Mutations in an antibody Fv against a helix-turn-helix protein

The target was a helix-turn-helix type 11 domain-containing protein from Gammaproteobacteria.

Target sequence: MGNHAWVERDDLMIFFLCKFGVENSPLSKQEIADKIGVSLGSVSYRIGNFNAINGVGSATNFAKLSLKVHEQYSNFSIQKLKAIAFT

Starting Fv, with heavy chain (HC) and light chain (LC) each numbered sequentially: VH: EVQLVESGGGLVQPGGSLRLSCVASGFTFSSYYMNWVRQAPGKGLEWLSYISSDGSTTYYADSVKGRFTISRDNAKNSMYLQMNSLRAEDTAVYYCVRSNSGARIGPSPGNLDSWGQGTLVTVSS VL: DIVMTQSPLSLPVTPGEPASISCRSSQSVDVNGISMLDWYLQKPGQSPQLLIYLNDFRASGVPDRFSGSGSGTDFTLKISRVEAEDVGVYYCMQRLRGATFGQGTRLEIK

All structures and outcomes here were computed, and none was confirmed by experiment.

Mutant 1. HC R104→T, in CDR-H3, left computed binding about level with the starting design, which remained the running best. The arginine had packed against target N54 and made a main-chain hydrogen bond with target I53. Threonine lost the packing but still bonded to the I53 backbone, suggesting that a long, charged side chain was dispensable.

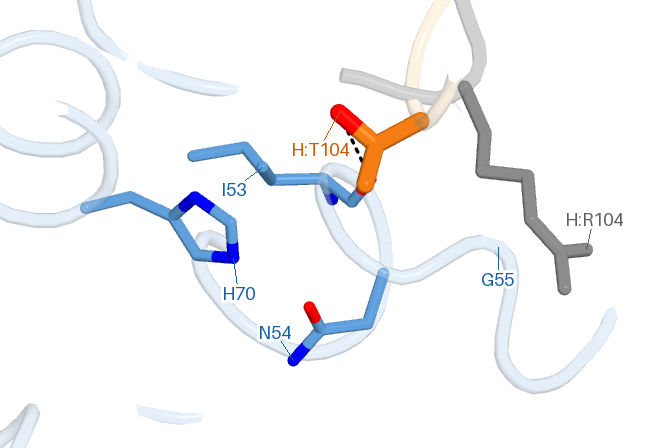
HC R104→T near target I53, N54, G55 and H70, with the old side chain gray, the new one orange and target residues blue. These views use one predicted model apiece and draw its polar contacts as dashes; only those that persist from model to model count as bonds in the text.

Mutant 2. HC A103→P came out ahead in the prediction and became the running best. Alanine had only grazed target I53 and L67, whereas proline packed against L67. New hydrogen bonds joined the HC G102 backbone to target H70 and HC R104 to target N54, although HC N100 lost its bond to the target E71 backbone. The ring probably supplied nonpolar surface while steadying CDR-H3.

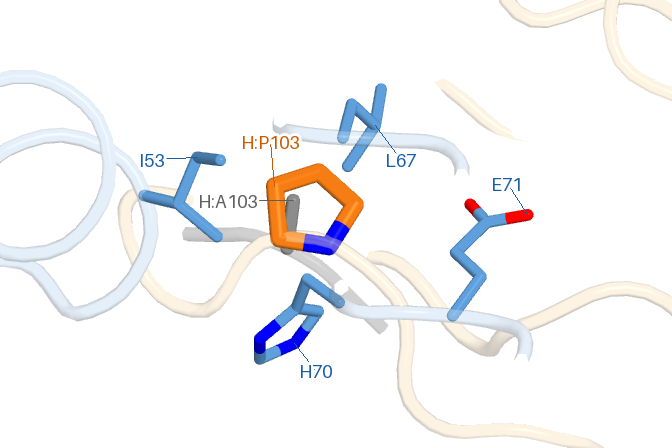
HC A103→P with target I53, L67, H70 and E71.

Mutant 3. LC L54→A, in CDR-L2, was a far poorer predicted binder and was dropped. Leucine had rested against target L67 and E71, with its backbone hydrogen-bonded to target K64. The mutant could not be placed reliably on the target, so its contacts were unknown, but a methyl group was plausibly too small to replace that packing.

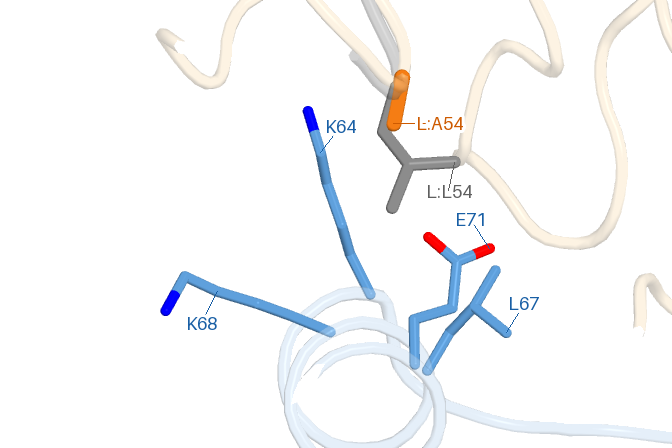
LC L54→A, superposed on the earlier design's pose, with target K64, L67, K68 and E71.

Mutant 4. With LC N32→A and LC F57→E together, computed binding went up, and both were carried into the new running best. In CDR-L1, alanine gave up the asparagine's hydrogen bond to the target T60 backbone, kept contact with target F62 and added target N61. In CDR-L2, glutamate packed against target K64 and K68 as phenylalanine had, and also formed salt bridges with them. Charge pairing offered a likely explanation, but neither mutation was tried alone.

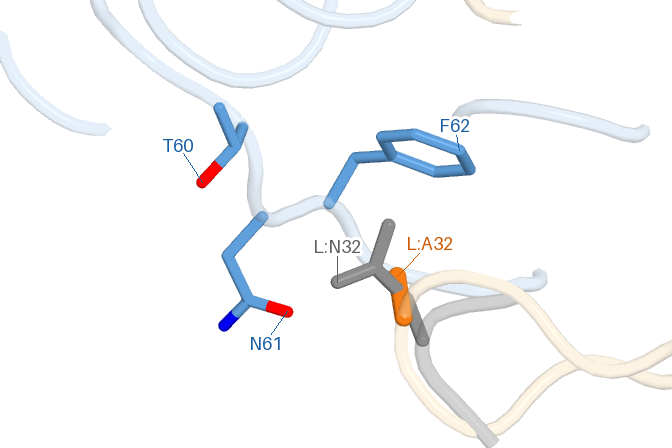
LC N32→A with target T60, N61 and F62.

Mutant 5. HC I105→Y was expected to reduce affinity and was not kept. Isoleucine had packed against target F62, while tyrosine lay against target G55 and T60 instead. The larger, more polar side chain apparently traded a good hydrophobic partner for less useful loop contacts.

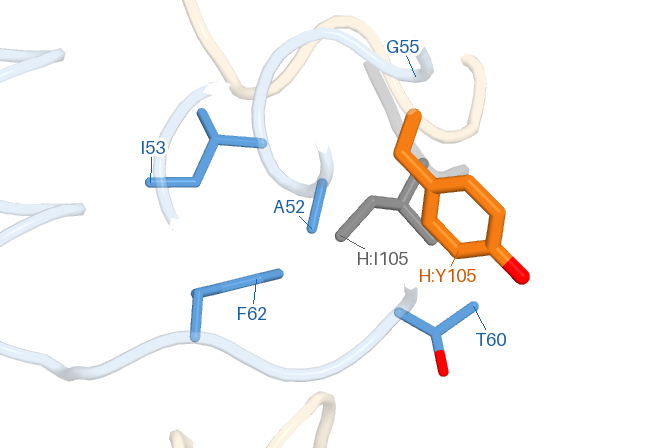
HC I105→Y with target A52, I53, G55, T60 and F62.

Mutant 6. LC R95→K, in CDR-L3, fell far behind in the prediction and was set aside. Lysine preserved the salt bridge with target E71. Elsewhere, HC Y32 lost its hydrogen bond to target N75, and LC Y53 gained one to target Q72. These shifts did not account for so large a drop, though arginine's longer reach and broad guanidinium group may have suited E71 better.

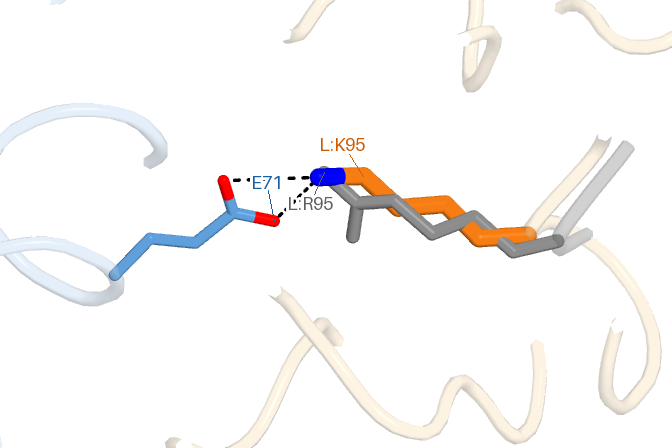
LC R95→K with target E71.

Mutant 7. HC G106→L was a better predicted binder and took over as the running best. Neither residue made lasting contact with the target. However, neighboring HC I105 gained a main-chain hydrogen bond with target I53, and LC Y53 packed against target K68, while HC S101 and LC A32 lost contacts with target H70 and N61, respectively. The benefit was presumably indirect, perhaps because replacing a flexible glycine restrained CDR-H3.

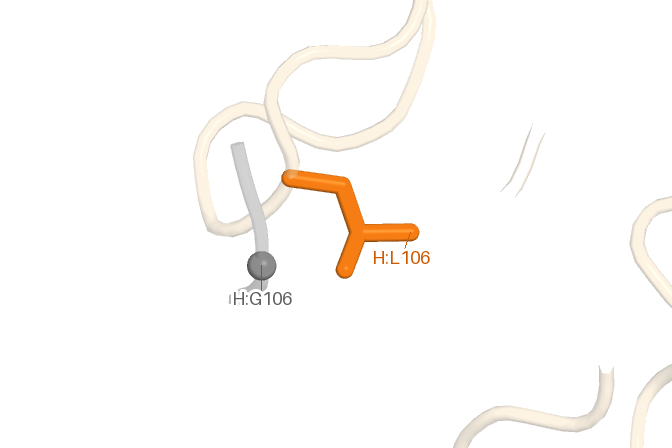
HC G106→L, with no target residue near enough to be drawn.

Mutant 8. HC S31→D, in CDR-H1, made little difference to computed binding, so the running best stood. Serine had packed against target N75 and bonded to its backbone. Aspartate instead met target F76 and formed a salt bridge with target K80. HC S53 picked up contacts with N75, while HC Y32 stopped packing against it. The gains and losses appeared to cancel.

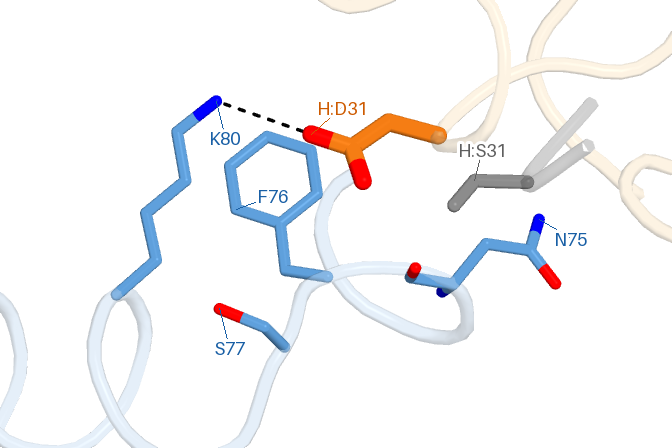
HC S31→D with target N75, F76, S77 and K80.

Mutant 9. HC P103→R sent computed binding sharply down, and proline was retained. The packing against target L67 disappeared, and arginine merely brushed target F62. HC R104 and HC I105 also lost their main-chain bonds with target I53. A long, charged residue seemed to disrupt a loop arrangement that alanine had allowed and proline had favored.

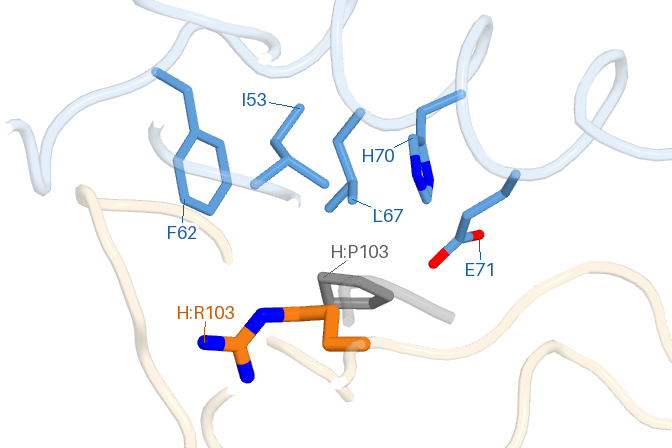
HC P103→R with target I53, F62, L67, H70 and E71.

Mutant 10. The pair HC R104→Y and LC R95→D came out far behind in the prediction and was discarded. No dependable complex emerged. The HC arginine had engaged target I53 and N54, and the LC arginine had paired with target E71. Aspartate beside that glutamate could have been repulsive, but its effect could not be separated from the tyrosine's.

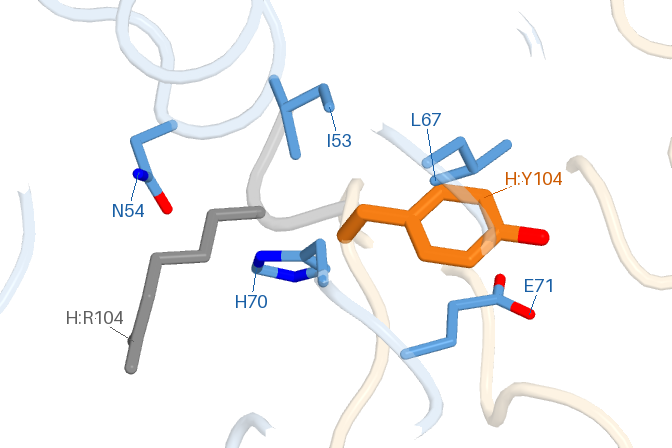
HC R104→Y, superposed on the earlier design's pose, with target I53, N54, L67, H70 and E71.

Mutant 11. LC V31→H, in CDR-L1, was about as good a predicted binder as the running best and was not adopted. Histidine kept the valine's contact with target F62 and added a hydrogen bond to the target T60 backbone. Meanwhile, HC I105 and LC A32 came away from F62, which may have offset the new bond.

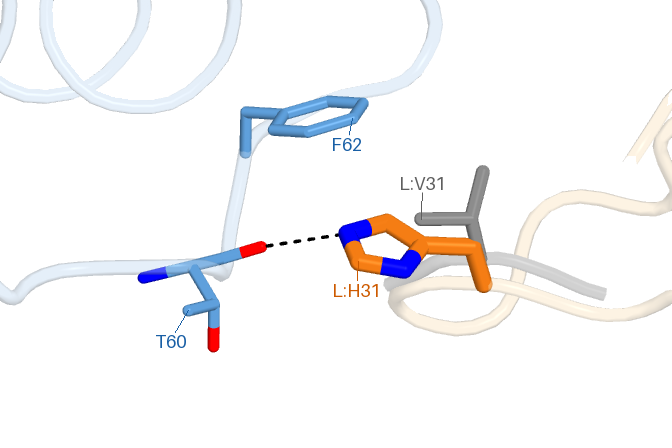
LC V31→H with target T60 and F62.

Mutant 12. HC G102→N with LC D56→N was expected to reduce affinity greatly, and neither was kept. HC N102 retained the glycine's backbone bond to target H70. In CDR-L2, the aspartate's salt bridge with target K64 became a hydrogen bond from a neutral side chain. Lost charge pairing, a poor fit for a side chain at HC 102, or both could have been responsible.

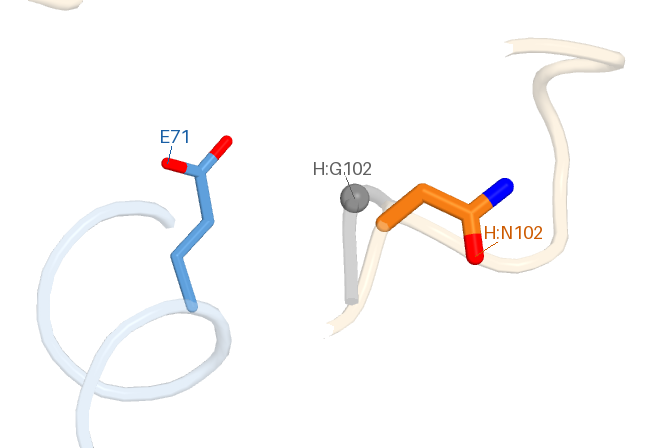
HC G102→N with target E71.

Mutant 13. Computed binding went down with LC D56→Y, leaving the running best unchanged. Tyrosine hardly reached target K64, which had been the aspartate's salt-bridge partner. The backbone bond from LC L54 and the packing from LC E57 to that lysine were also lost. This single mutation supported a preference for a small acidic residue here.

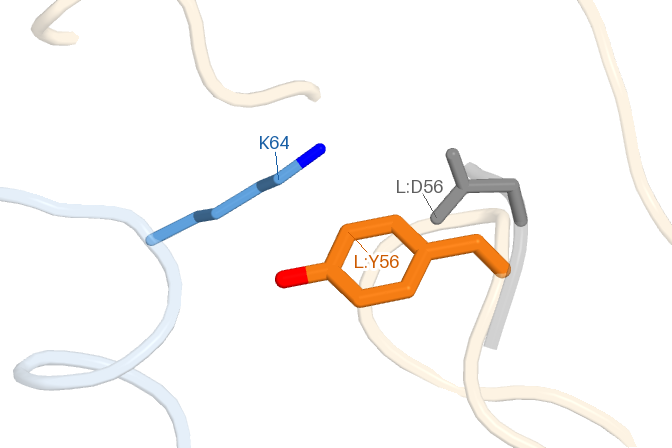
LC D56→Y with target K64.

Mutant 14. LC Y53→F plus LC L54→D gave a much poorer predicted binder, which was not carried forward. The framework tyrosine had packed against target K68, and the leucine against target L67. The mutant had no trustworthy placement on the target. A carboxylate beside hydrophobic L67 was the likelier problem, given the earlier sensitivity of LC 54, but removal of the tyrosine hydroxyl was never assessed alone.

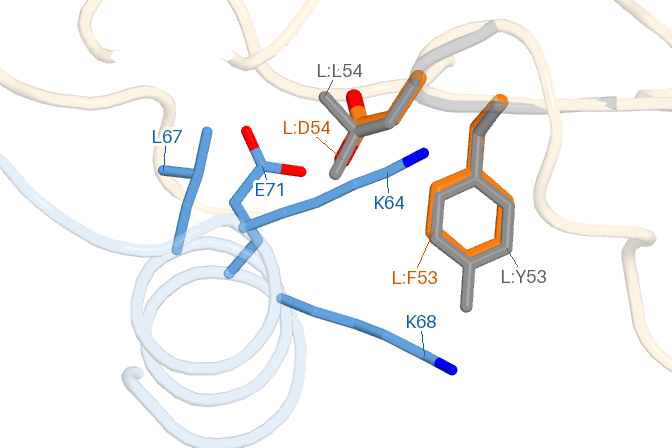
LC Y53→F and LC L54→D, superposed on the earlier design's pose, with target K64, L67, K68 and E71.

Mutant 15. HC R104→K finished roughly even in the prediction, and arginine stayed. Lysine preserved the main-chain bond with target I53 and the packing against target N54, losing only the hydrogen bond to N54. As with threonine, holding the I53 backbone appeared to matter more than the particular side chain.

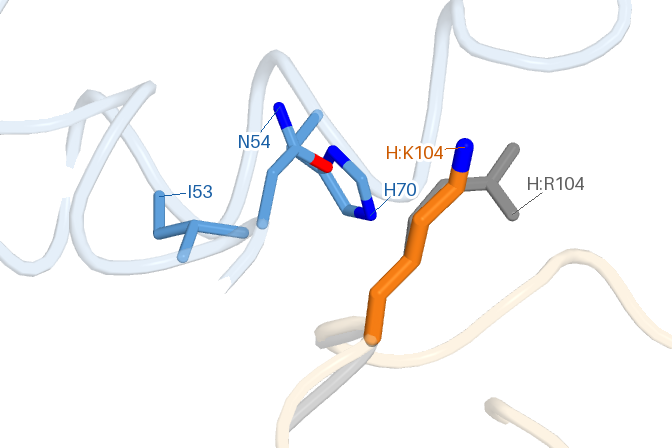
HC R104→K with target I53, N54 and H70.

Mutant 16. With LC L54→W, computed binding dropped steeply, so leucine remained. Tryptophan spread across target K64, L67, K68 and E71, but the backbone bond to K64 was gone. LC Y53 and LC E57 stopped packing against K68, and HC I105 left target F62. The bulky ring probably displaced its neighbors. Taken with the alanine result, this suggested a site fitted to a medium-sized hydrophobic residue.

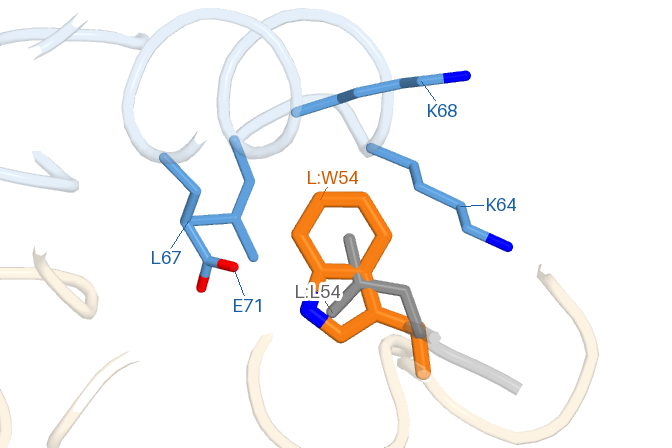
LC L54→W with target K64, L67, K68 and E71.

Mutant 17. HC G102→Q combined with HC R104→T landed far behind in the prediction and was dropped. Glutamine lost the glycine's backbone bond to target H70 and only skimmed H70 and E71. Threonine bonded to the backbones of target I53 and N54, but HC I105 lost its contacts with target I53 and F62. Because threonine alone had been neutral, glutamine was the likelier cause, although that comparison came from the starting design.

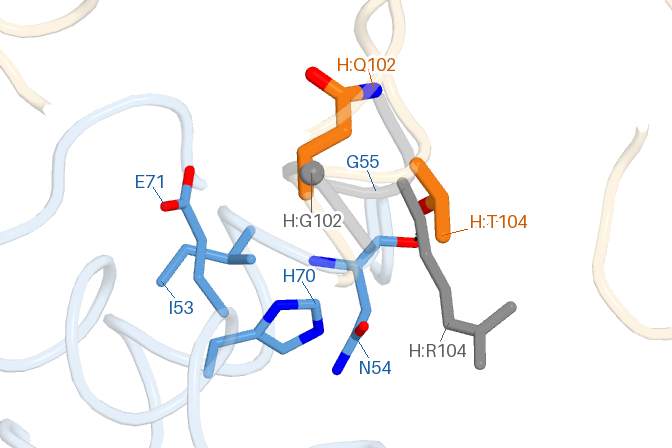
HC G102→Q and HC R104→T with target I53, N54, G55, H70 and E71.

The best design overall was mutant 7, carrying HC A103→P, HC G106→L, LC N32→A and LC F57→E. It was a far better predicted binder than the starting Fv, with a confidently modelled interface.

Final sequence: VH: EVQLVESGGGLVQPGGSLRLSCVASGFTFSSYYMNWVRQAPGKGLEWLSYISSDGSTTYYADSVKGRFTISRDNAKNSMYLQMNSLRAEDTAVYYCVRSNSGPRILPSPGNLDSWGQGTLVTVSS VL: DIVMTQSPLSLPVTPGEPASISCRSSQSVDVAGISMLDWYLQKPGQSPQLLIYLNDERASGVPDRFSGSGSGTDFTLKISRVEAEDVGVYYCMQRLRGATFGQGTRLEIK

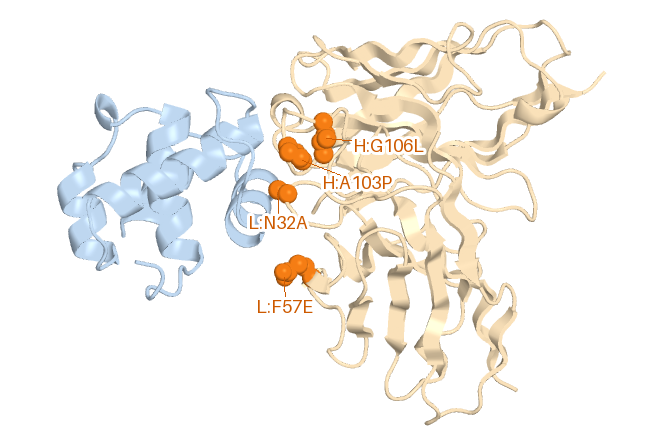
The whole final complex, with the target pale blue, the binder pale orange and side chains that differ from the start shown as orange spheres.

For this target, the predictions favored compact nonpolar side chains around its F62 and L67. HC I105 and LC V31, A32 and I34 covered F62, while HC P103 and LC I34, M36 and L54 met L67. Around that patch they favored complementary charges: LC D56 for target K64, LC E57 for target K64 and K68 (introduced together with LC A32), and arginine specifically at LC 95 for target E71.

They also favored a CDR-H3 whose main chain could bond to target I53 and H70, with proline at HC 103, leucine at HC 106 and probably glycine at HC 102. There was latitude at HC 104, at LC 31, and at HC 31 beside target N75. The changes to avoid, as modelled, were shrinking or enlarging LC L54, removing the charge of LC D56, replacing LC R95 even with lysine, and putting arginine at HC 103 or tyrosine at HC 105.